User: Which surface of the target does this 69-residue minibinder cover? The target is endoribonuclease YbeY from Paracoccaceae.

Target sequence: MTLDITIDDTRWQQAQLDSLATQVITRTLQHFGLDPEACELSLLACNDQRITELNGEFRDKPGPTNVLSWPAEELAADLPGGVPQCPRPDFTGEIALGDIAISYDTCAREAVAAAKSMDDHVRHLILHGVLHLLGYDHMRDPDATLMETIEVEILDKMGVDNPYIENDGPQTGRNGLDKWAT

Starting binder: RLIRRSADGSEFEIPEGAPLAALDRALFLVWLARQQGARDARVRLYDEEGRTRVLSYEEFRAFVARRRQ

Here is the predicted structure of the unmutated complex.
């Protein structure tokens, strides 16, 4: 797997993040029958200042968010709840997935607010970002159900508690399935 | 690969007819390069005949926006 990690805030510890991201992404790709050695993606590990600039520039939204993603292909299914198309290798046999940005500050606040370890919360958000690169989203209820089911399944195999038990349905701040930004 | 970056990191090459997802991703990569010190990072668009034109970040952003309509 070619994973390019750029550390844009020194609170992200490179060895720890590299190990954590490699584990999550590898297991996610294997879940879909993709060969991790054929895949390429990047991770920008940044902060609220940087991700606020990105959120404004690329999503026309004010303020910070936890993760953003730029898929290399439009893989989403047309029908609600449909399975995205499988990414295809290029001529060299490589699969470009895209890019993910993640904010330390937002992730830390969310982990504290949810009484979760920072590492487990970051595992979930990286997984969430990779699913976006694979064409999953959560704008329509059937799409959100599919995406969350996959997230819970993969996280369970890594020993991470279901993040949706306390956050399913209407909640203060964000209602139901849209709690996580992307 | 649809998106190619020059060895010095200042230029990104992409087909003019690339899918919108690839154009959006290229826009992000150019933006990031500018933030990391390549302030004059540019985009080289090429057509099916291999003819090229060079765009600034803002010109490329406008190009992508027109494709989005």
């Amino acid at each position: 797997m070619t994973l390019d990690i750029t550390i844009d805030d020194t609170r992200w510890q490179q060895a720890q993040l590299d190990s954590l991201a490699t584990q999550v992404i590898t297991r996610t790709l294997q879940h879909f029958g993709l060969d991790p050695e054929a895949c390429e993606l990047s991770l920008l590990a940044c902060n609220d200042q940087r991700i606020t600039e990105l959120n404004g520039e690329f999503r026309d939204k004010p303020g910070p968010t936890n993760v953003l993603s730029w898929p290399a292909e439009e893989l989403a299914a047309d029908l609600p709840g449909g399975v995205p198309q499988c990414p295809r290798p290029d001529f060299t046999g490589e699969i470009a997935l895209g890019d993910i940005a993640i904010s330390y500050d937002t992730c830390a606040r969310e982990a504290v607010a949810a009484a979760k370890s920072m590492d487990d919360h970051v595992r979930h958000l990286i997984l969430h970002g990779v699913l976006h690169l694979l064409g999953y989203d959560h704008m329509r209820d059937p799409d959100a159900t599919l995406m969350e089911t996959i997230e819970v399944e993969i996280l369970d195999k890594m020993g991470v508690d279901n993040p949706y038990i306390e956050n399913d349905g209407p909640q203060t701040g964000r209602n139901g399935l849209d709690k996580w930004a992307t | 690969r649809l998106i190619r970056r020059s060895a010095d990191g200042s230029e990104f090459e992409i087909p003019e007819g690339a899918p919108l997802a690839a154009l959006d991703r290229a826009l992000f990569l150019v933006w990031l390069a500018r933030q990391q010190g390549a302030r004059d990072a540019r985009v080289r668009l090429y057509d099916e005949e291999g003819r090229t034109r060079v765009l600034s970040y803002e010109e490329f952003r406008a190009f992508v926006a027109r494709r989005r309509q």

Advisor: It covers a target helix and the neighboring strands and loops, where aromatic and aliphatic side chains lie among acidic ones. These binders have not been made or assayed, so all structures and binding effects here are computed.

User: What happens with the binder substitutions R25M and Q36R?

Advisor: Both sit in helix 1. Arg25 rests against target Trp70, Ala72, Gly98 and Asp99, forming a salt bridge with the aspartate, while Gln36 grazes target Thr6. Predicted binding is sharply reduced, and the starting design remains the running best. The variant has no reliable bound structure. Losing the salt bridge is a plausible cause, though Q36R may contribute.

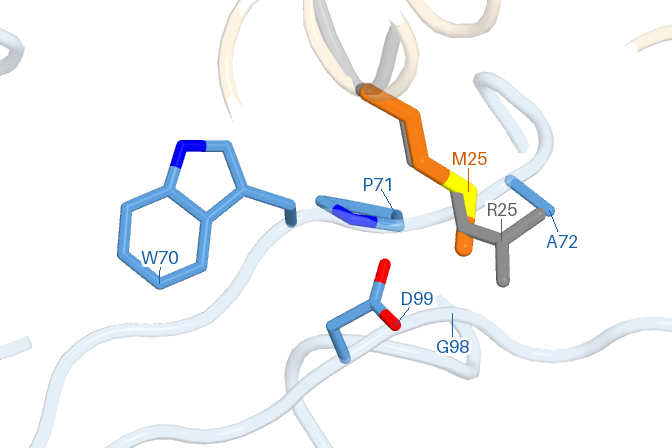
R25M overlaid on the earlier pose near target Trp70, Ala72 and Asp99, with the old side chain gray, the new one orange and target residues blue. Throughout, dashed lines are the polar contacts of just the one model drawn; only those that persist from model to model count as bonds in the text.

User: What about A22Q with F28I?

Advisor: In helix 1, Ala22 lightly touches target Ala72, and Phe28 nestles among target Leu54, Phe58, Trp70 and Asp99. Predicted affinity decreases. Gln22 brushes Ala72 and Ala96, while Ile28 retains only Phe58 and Trp70. Target Glu40 switches its salt bridge from binder Arg1 to Arg25, and binder Ala21 loses target Glu74. Isoleucine probably fills less of the site than a ring, but either substitution could be responsible.

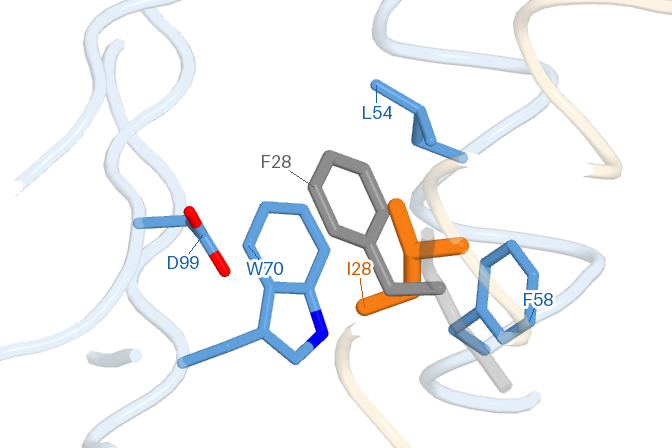
F28I among target Leu54, Phe58, Trp70 and Asp99.

User: And A22R alone?

Advisor: This again replaces the alanine that skims target Ala72. The calculation disfavors it. Arg22 makes the same marginal contact, and binder Arg1 loses its salt bridges to target Glu40 and Glu94. A small residue may suit position 22, though the contacts do not establish why.

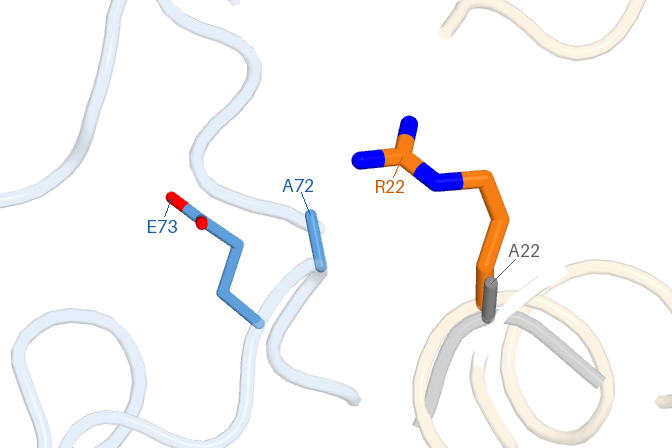
A22R beside target Ala72 and Glu73.

User: How do R1S and R61K fare?

Advisor: Arg1, in a loop, pairs with target Glu40 and Glu94. Arg61, in helix 2, lies against target Glu57 and forms a salt bridge with it. Predicted binding is improved, and this variant becomes the running best. Ser1 lightly touches target Asp90 and Ala96, and Lys61 keeps the bridge with less packing. Arg1's charge pairs therefore seem dispensable, but the contacts explain neither the gain nor which substitution supplies it.

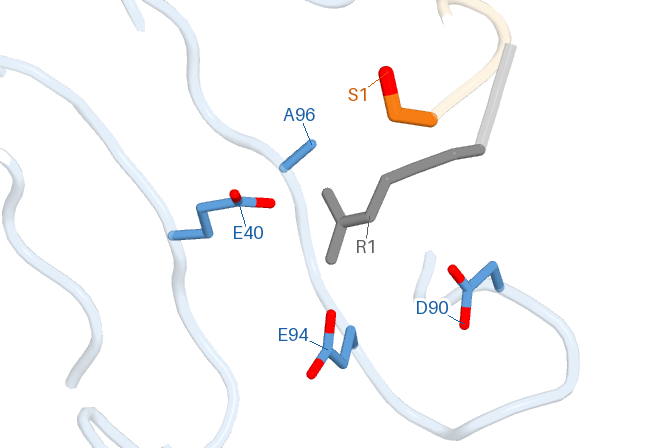
R1S with target Glu40, Asp90, Glu94 and Ala96.

User: What does F28Y do?

Advisor: It adds a hydroxyl to the ring lying among target Leu54, Phe58, Trp70 and Asp99. Predicted affinity increases, so Tyr28 is carried forward. Its packing partners are the same. The hydroxyl may suit the polar edge near Asp99 while the ring preserves the hydrophobic fit, although no hydrogen bond is evident.

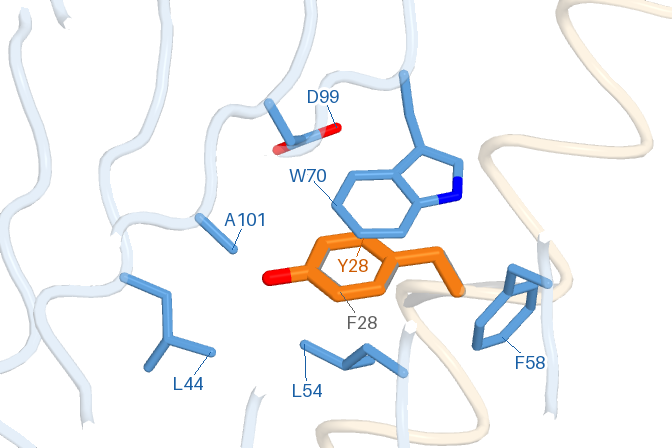
F28Y surrounded by target Leu44, Leu54, Phe58, Trp70 and Asp99.

User: What if Y28M is combined with W31Q?

Advisor: Tyr28 occupies that same site, and Trp31, a turn along helix 1, spans target Arg50, Glu53, Leu54, Glu57 and Phe58. This variant is strongly disfavored by the calculation. No dependable pose emerges, probably because flexible chains cannot replace the broad surfaces of the rings. The separate cost of each substitution is unknown.

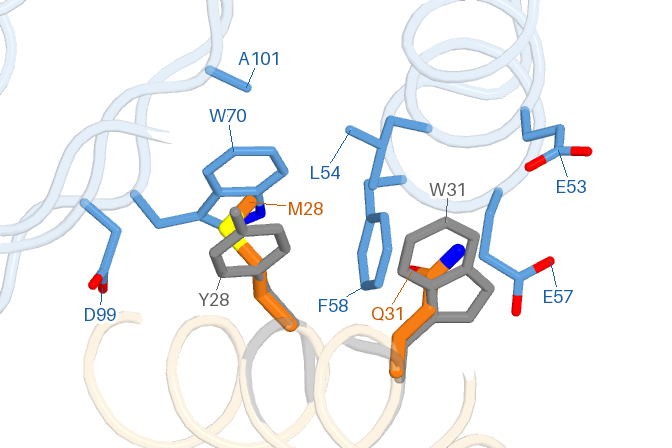
Y28M and W31Q overlaid on the earlier pose near target Leu54, Glu57, Phe58 and Trp70.

User: And A21V with Q35A?

Advisor: In helix 1, Ala21 meets target Glu73 and Glu74, while Gln35 just reaches target Arg50 and Glu53. The calculation favors the pair, and both join the running best. Val21 keeps the same partners, and Ala35 brushes only Arg50. Valine may cover the glutamates' carbon atoms more fully, or alanine may steady the helix; their effects are not separated.

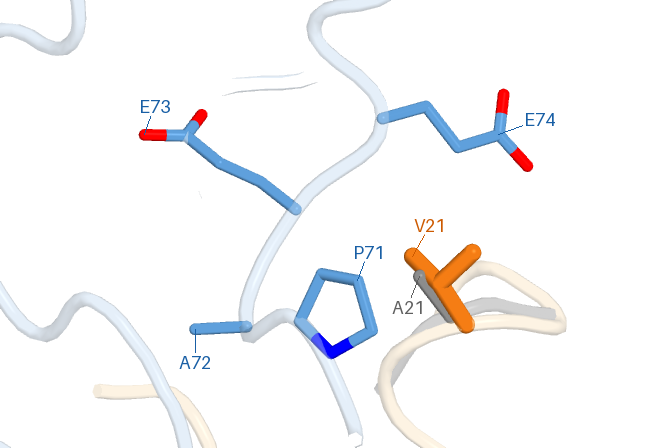
A21V beside target Pro71, Ala72, Glu73 and Glu74.

User: Does D24E make a difference?

Advisor: Asp24, in helix 1, has only glancing contact with target Phe58 and Trp70. Predicted binding is essentially unchanged, and the running best keeps aspartate. Glu24 is just as peripheral, so the same charge on a longer chain apparently adds little.

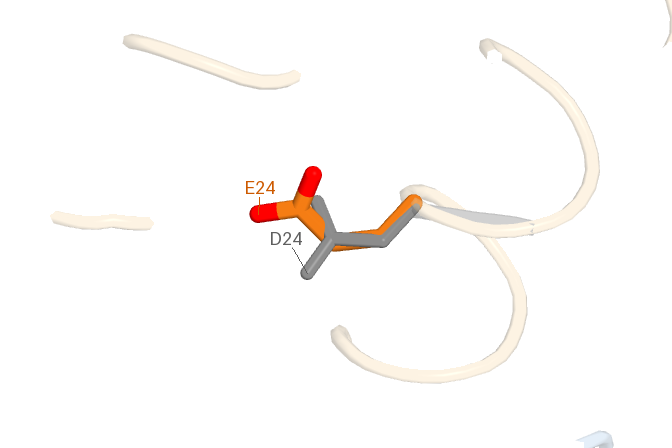
D24E, with no target residue close enough to be drawn.

User: What about L32V?

Advisor: Leu32, in helix 1, leans on target Leu44. Predicted affinity stays about level, and leucine is retained. The shorter valine scarcely reaches Leu44, suggesting that close packing here contributes little.

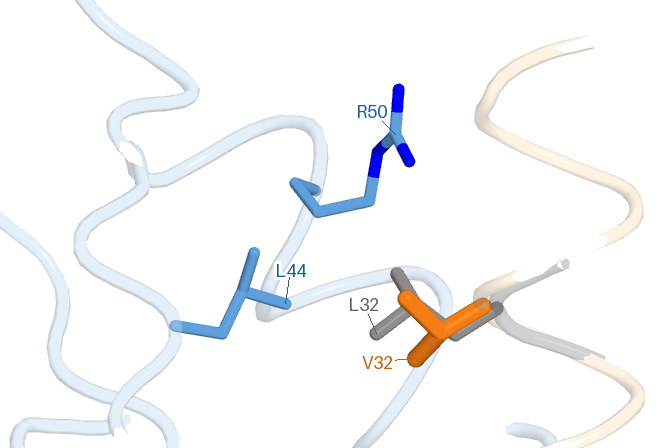
L32V near target Leu44 and Arg50.

User: How does Y57E turn out?

Advisor: Binder Tyr57, in helix 2, forms a hydrogen bond with target Glu57. Predicted binding is reduced. The new glutamate has no stable target contact, and binder Lys61 loses its salt bridge. Binder Val64 now meets target Glu57, while target Arg59 pairs with binder Asp24 but also lies near the like-charged binder Arg67. Replacing a hydrogen bond donor with an acid probably repels target Glu57 and shifts the interface.

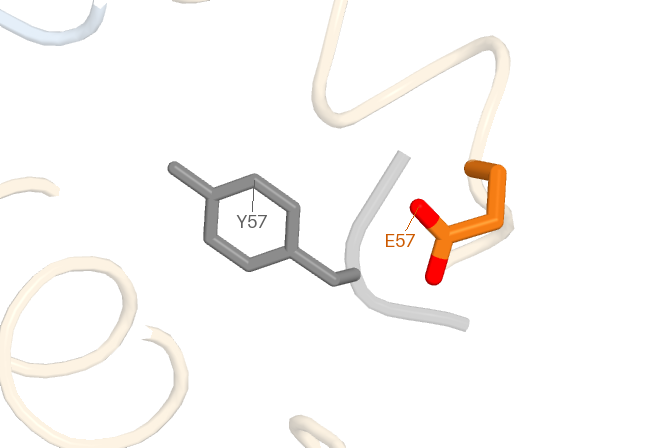
Y57E with the old binder overlaid on the new pose and no target residue close enough to be drawn.

User: What comes of V21T and Y28N?

Advisor: Val21 contacts target Glu73 and Glu74, and Tyr28 contacts target Leu54, Phe58, Trp70 and Asp99. Predicted affinity decreases steeply. The binder cannot be placed with confidence. A short, polar asparagine seems a poor match for that largely hydrophobic site, though threonine may add to the loss.

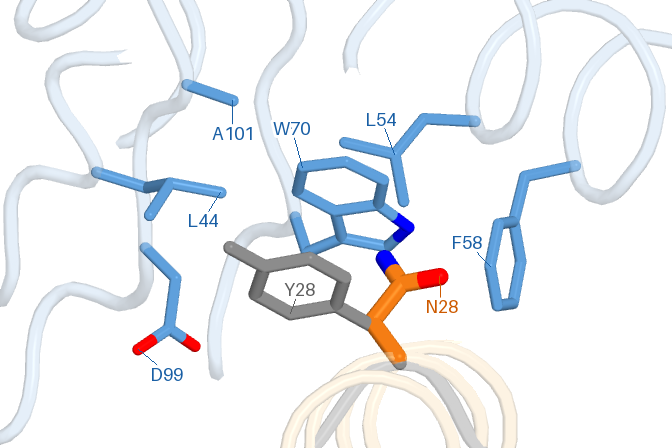
Y28N overlaid on the earlier pose among target Leu54, Phe58, Trp70 and Asp99.

User: And W31F?

Advisor: Trp31 stretches across target Arg50, Glu53, Leu54, Glu57 and Phe58. The calculation shows no clear preference, so tryptophan stays. Phe31 keeps Leu54, Glu57 and Phe58, and binder Tyr57 gains packing against target Glu57. A smaller ring appears to cover the part of this patch that matters most.

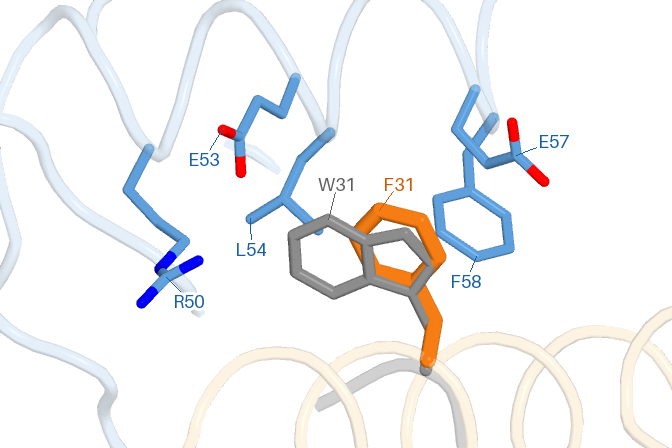
W31F with target Arg50, Glu53, Leu54, Glu57 and Phe58.

User: What happens with Y28W and K61Y?

Advisor: Tyr28 sits against target Leu54, Phe58, Trp70 and Asp99, and Lys61 pairs with target Glu57. The variant is disfavored by the calculation. Trp28 keeps tyrosine's partners, reaches target Leu44 and forms a hydrogen bond with Asp99, while binder Leu32 loses Leu44. Tyr61 rests on target Glu57 without a salt bridge. Crowding by the larger ring, the lost charge pair, or both may outweigh the added contacts.

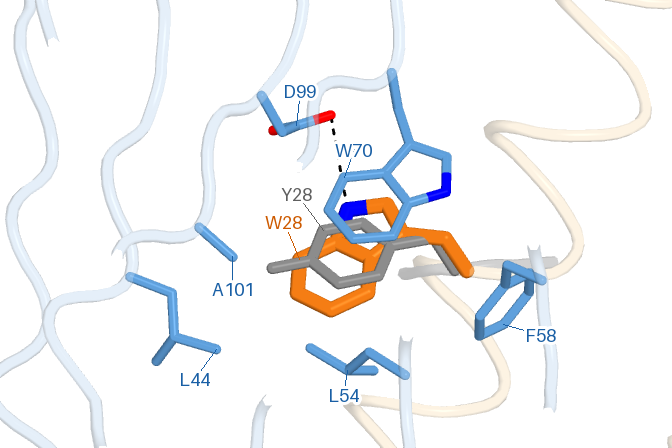
Y28W among target Leu44, Leu54, Phe58, Trp70 and Asp99.

User: How about V21Y with L29Y?

Advisor: Val21 lies against target Glu73 and Glu74, and Leu29, also in helix 1, grazes target Asp99. Predicted affinity decreases. Tyr21 adds target Ala72, and Tyr29 packs against Asp99 and hydrogen bonds to it, but binder Trp31 loses target Phe58. The extra bulk at either position may nudge helix 1 out of its fit.

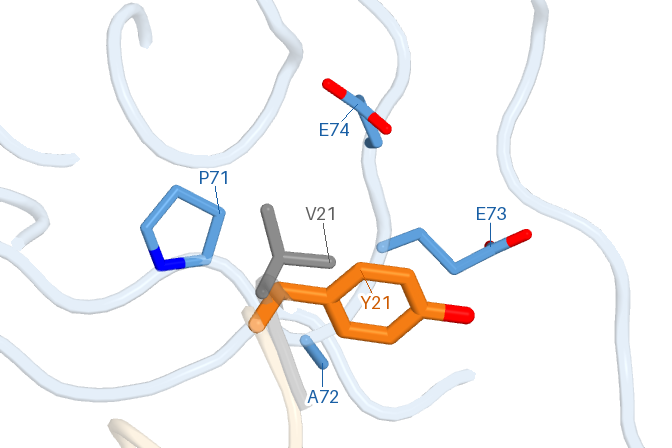
V21Y beside target Pro71, Ala72, Glu73 and Glu74.

User: What does L32M do?

Advisor: It replaces the leucine that contacts target Leu44. Predicted binding is about the same, leaving the running best as it is. Methionine preserves that contact. Together with the valine result, this suggests a position tolerant of different hydrophobic shapes.

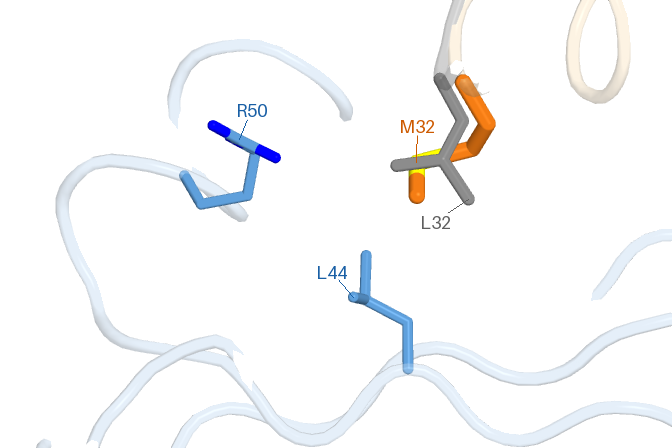
L32M near target Leu44 and Arg50.

User: And R25V with L27M?

Advisor: Arg25 lies along target Trp70, Ala72 and Gly98 and pairs with Asp99, while Leu27, also in helix 1, meets target Phe58. Predicted binding is greatly reduced. No trustworthy bound arrangement is found. As with R25M, losing arginine's reach and charge is a likely cause, but neither variant changes Arg25 alone.

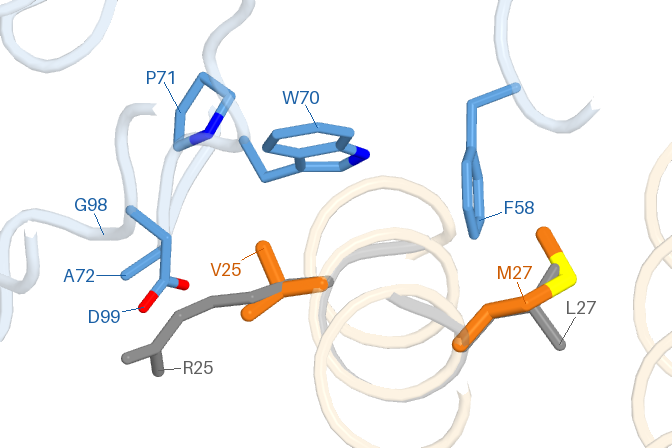
R25V and L27M overlaid on the earlier pose near target Phe58, Trp70, Ala72 and Asp99.

User: What about Q36N with Y57D?

Advisor: Gln36 skims target Thr6, and binder Tyr57 hydrogen bonds to target Glu57. The calculation strongly disfavors this variant. Neither new residue holds a steady target contact, and binder Lys61 loses its bridge. Target Arg59 again pairs with binder Asp24 and lies near binder Arg67, while binder Arg68 meets target Asp60. The resemblance to Y57E points to repulsion between acids, though Q36N may share the blame.

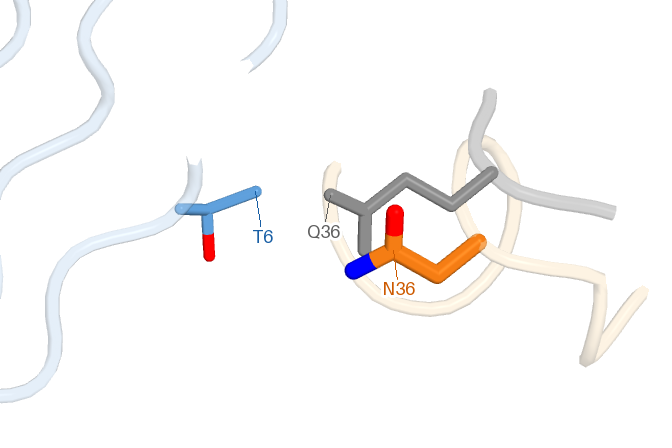
Q36N near target Thr6.

User: Which design is best overall?

Advisor: The one carrying R1S, A21V, F28Y, Q35A and R61K. Its predicted binding is greatly improved over the start, and its interface is modelled with confidence, including a backbone hydrogen bond between binder Ser1 and target Asp90.

Final binder: SLIRRSADGSEFEIPEGAPLVALDRALYLVWLARAQGARDARVRLYDEEGRTRVLSYEEFKAFVARRRQ

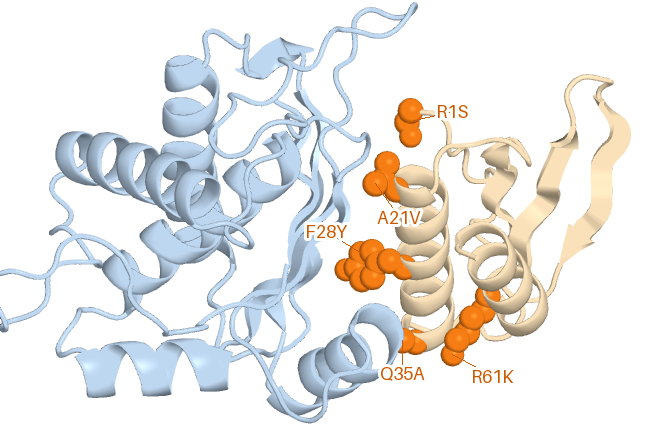
The whole final complex, with the target pale blue, the binder pale orange and side chains that differ from the start shown as orange spheres.

User: What does this target want from a binder?

Advisor: The predictions favor aromatic rings on helix 1 against target Leu54, Phe58 and Trp70. Tyrosine is preferred to phenylalanine at binder position 28, the only gain traced to a single substitution, while tryptophan or phenylalanine serves at 31. Around these rings, the favored designs keep binder Arg25 paired with target Asp99 and Leu27 against target Phe58. From helix 2, Tyr57 and Lys61 offer target Glu57 a hydrogen bond and a positive charge.

At the edges, the predictions favor the design with compact residues at binder positions 1, 21, 22 and 35. They accept either acid at 24 and leucine, valine or methionine at 32.

They argue against an acid at binder position 57 and arginine at 22. Less certainly, because those substitutions come in pairs, they also disfavor removing Arg25, putting a nonaromatic residue or tryptophan at 28, and adding bulky rings at 21 and 29. Extra contacts do not ensure higher predicted affinity when existing ones are lost along the way.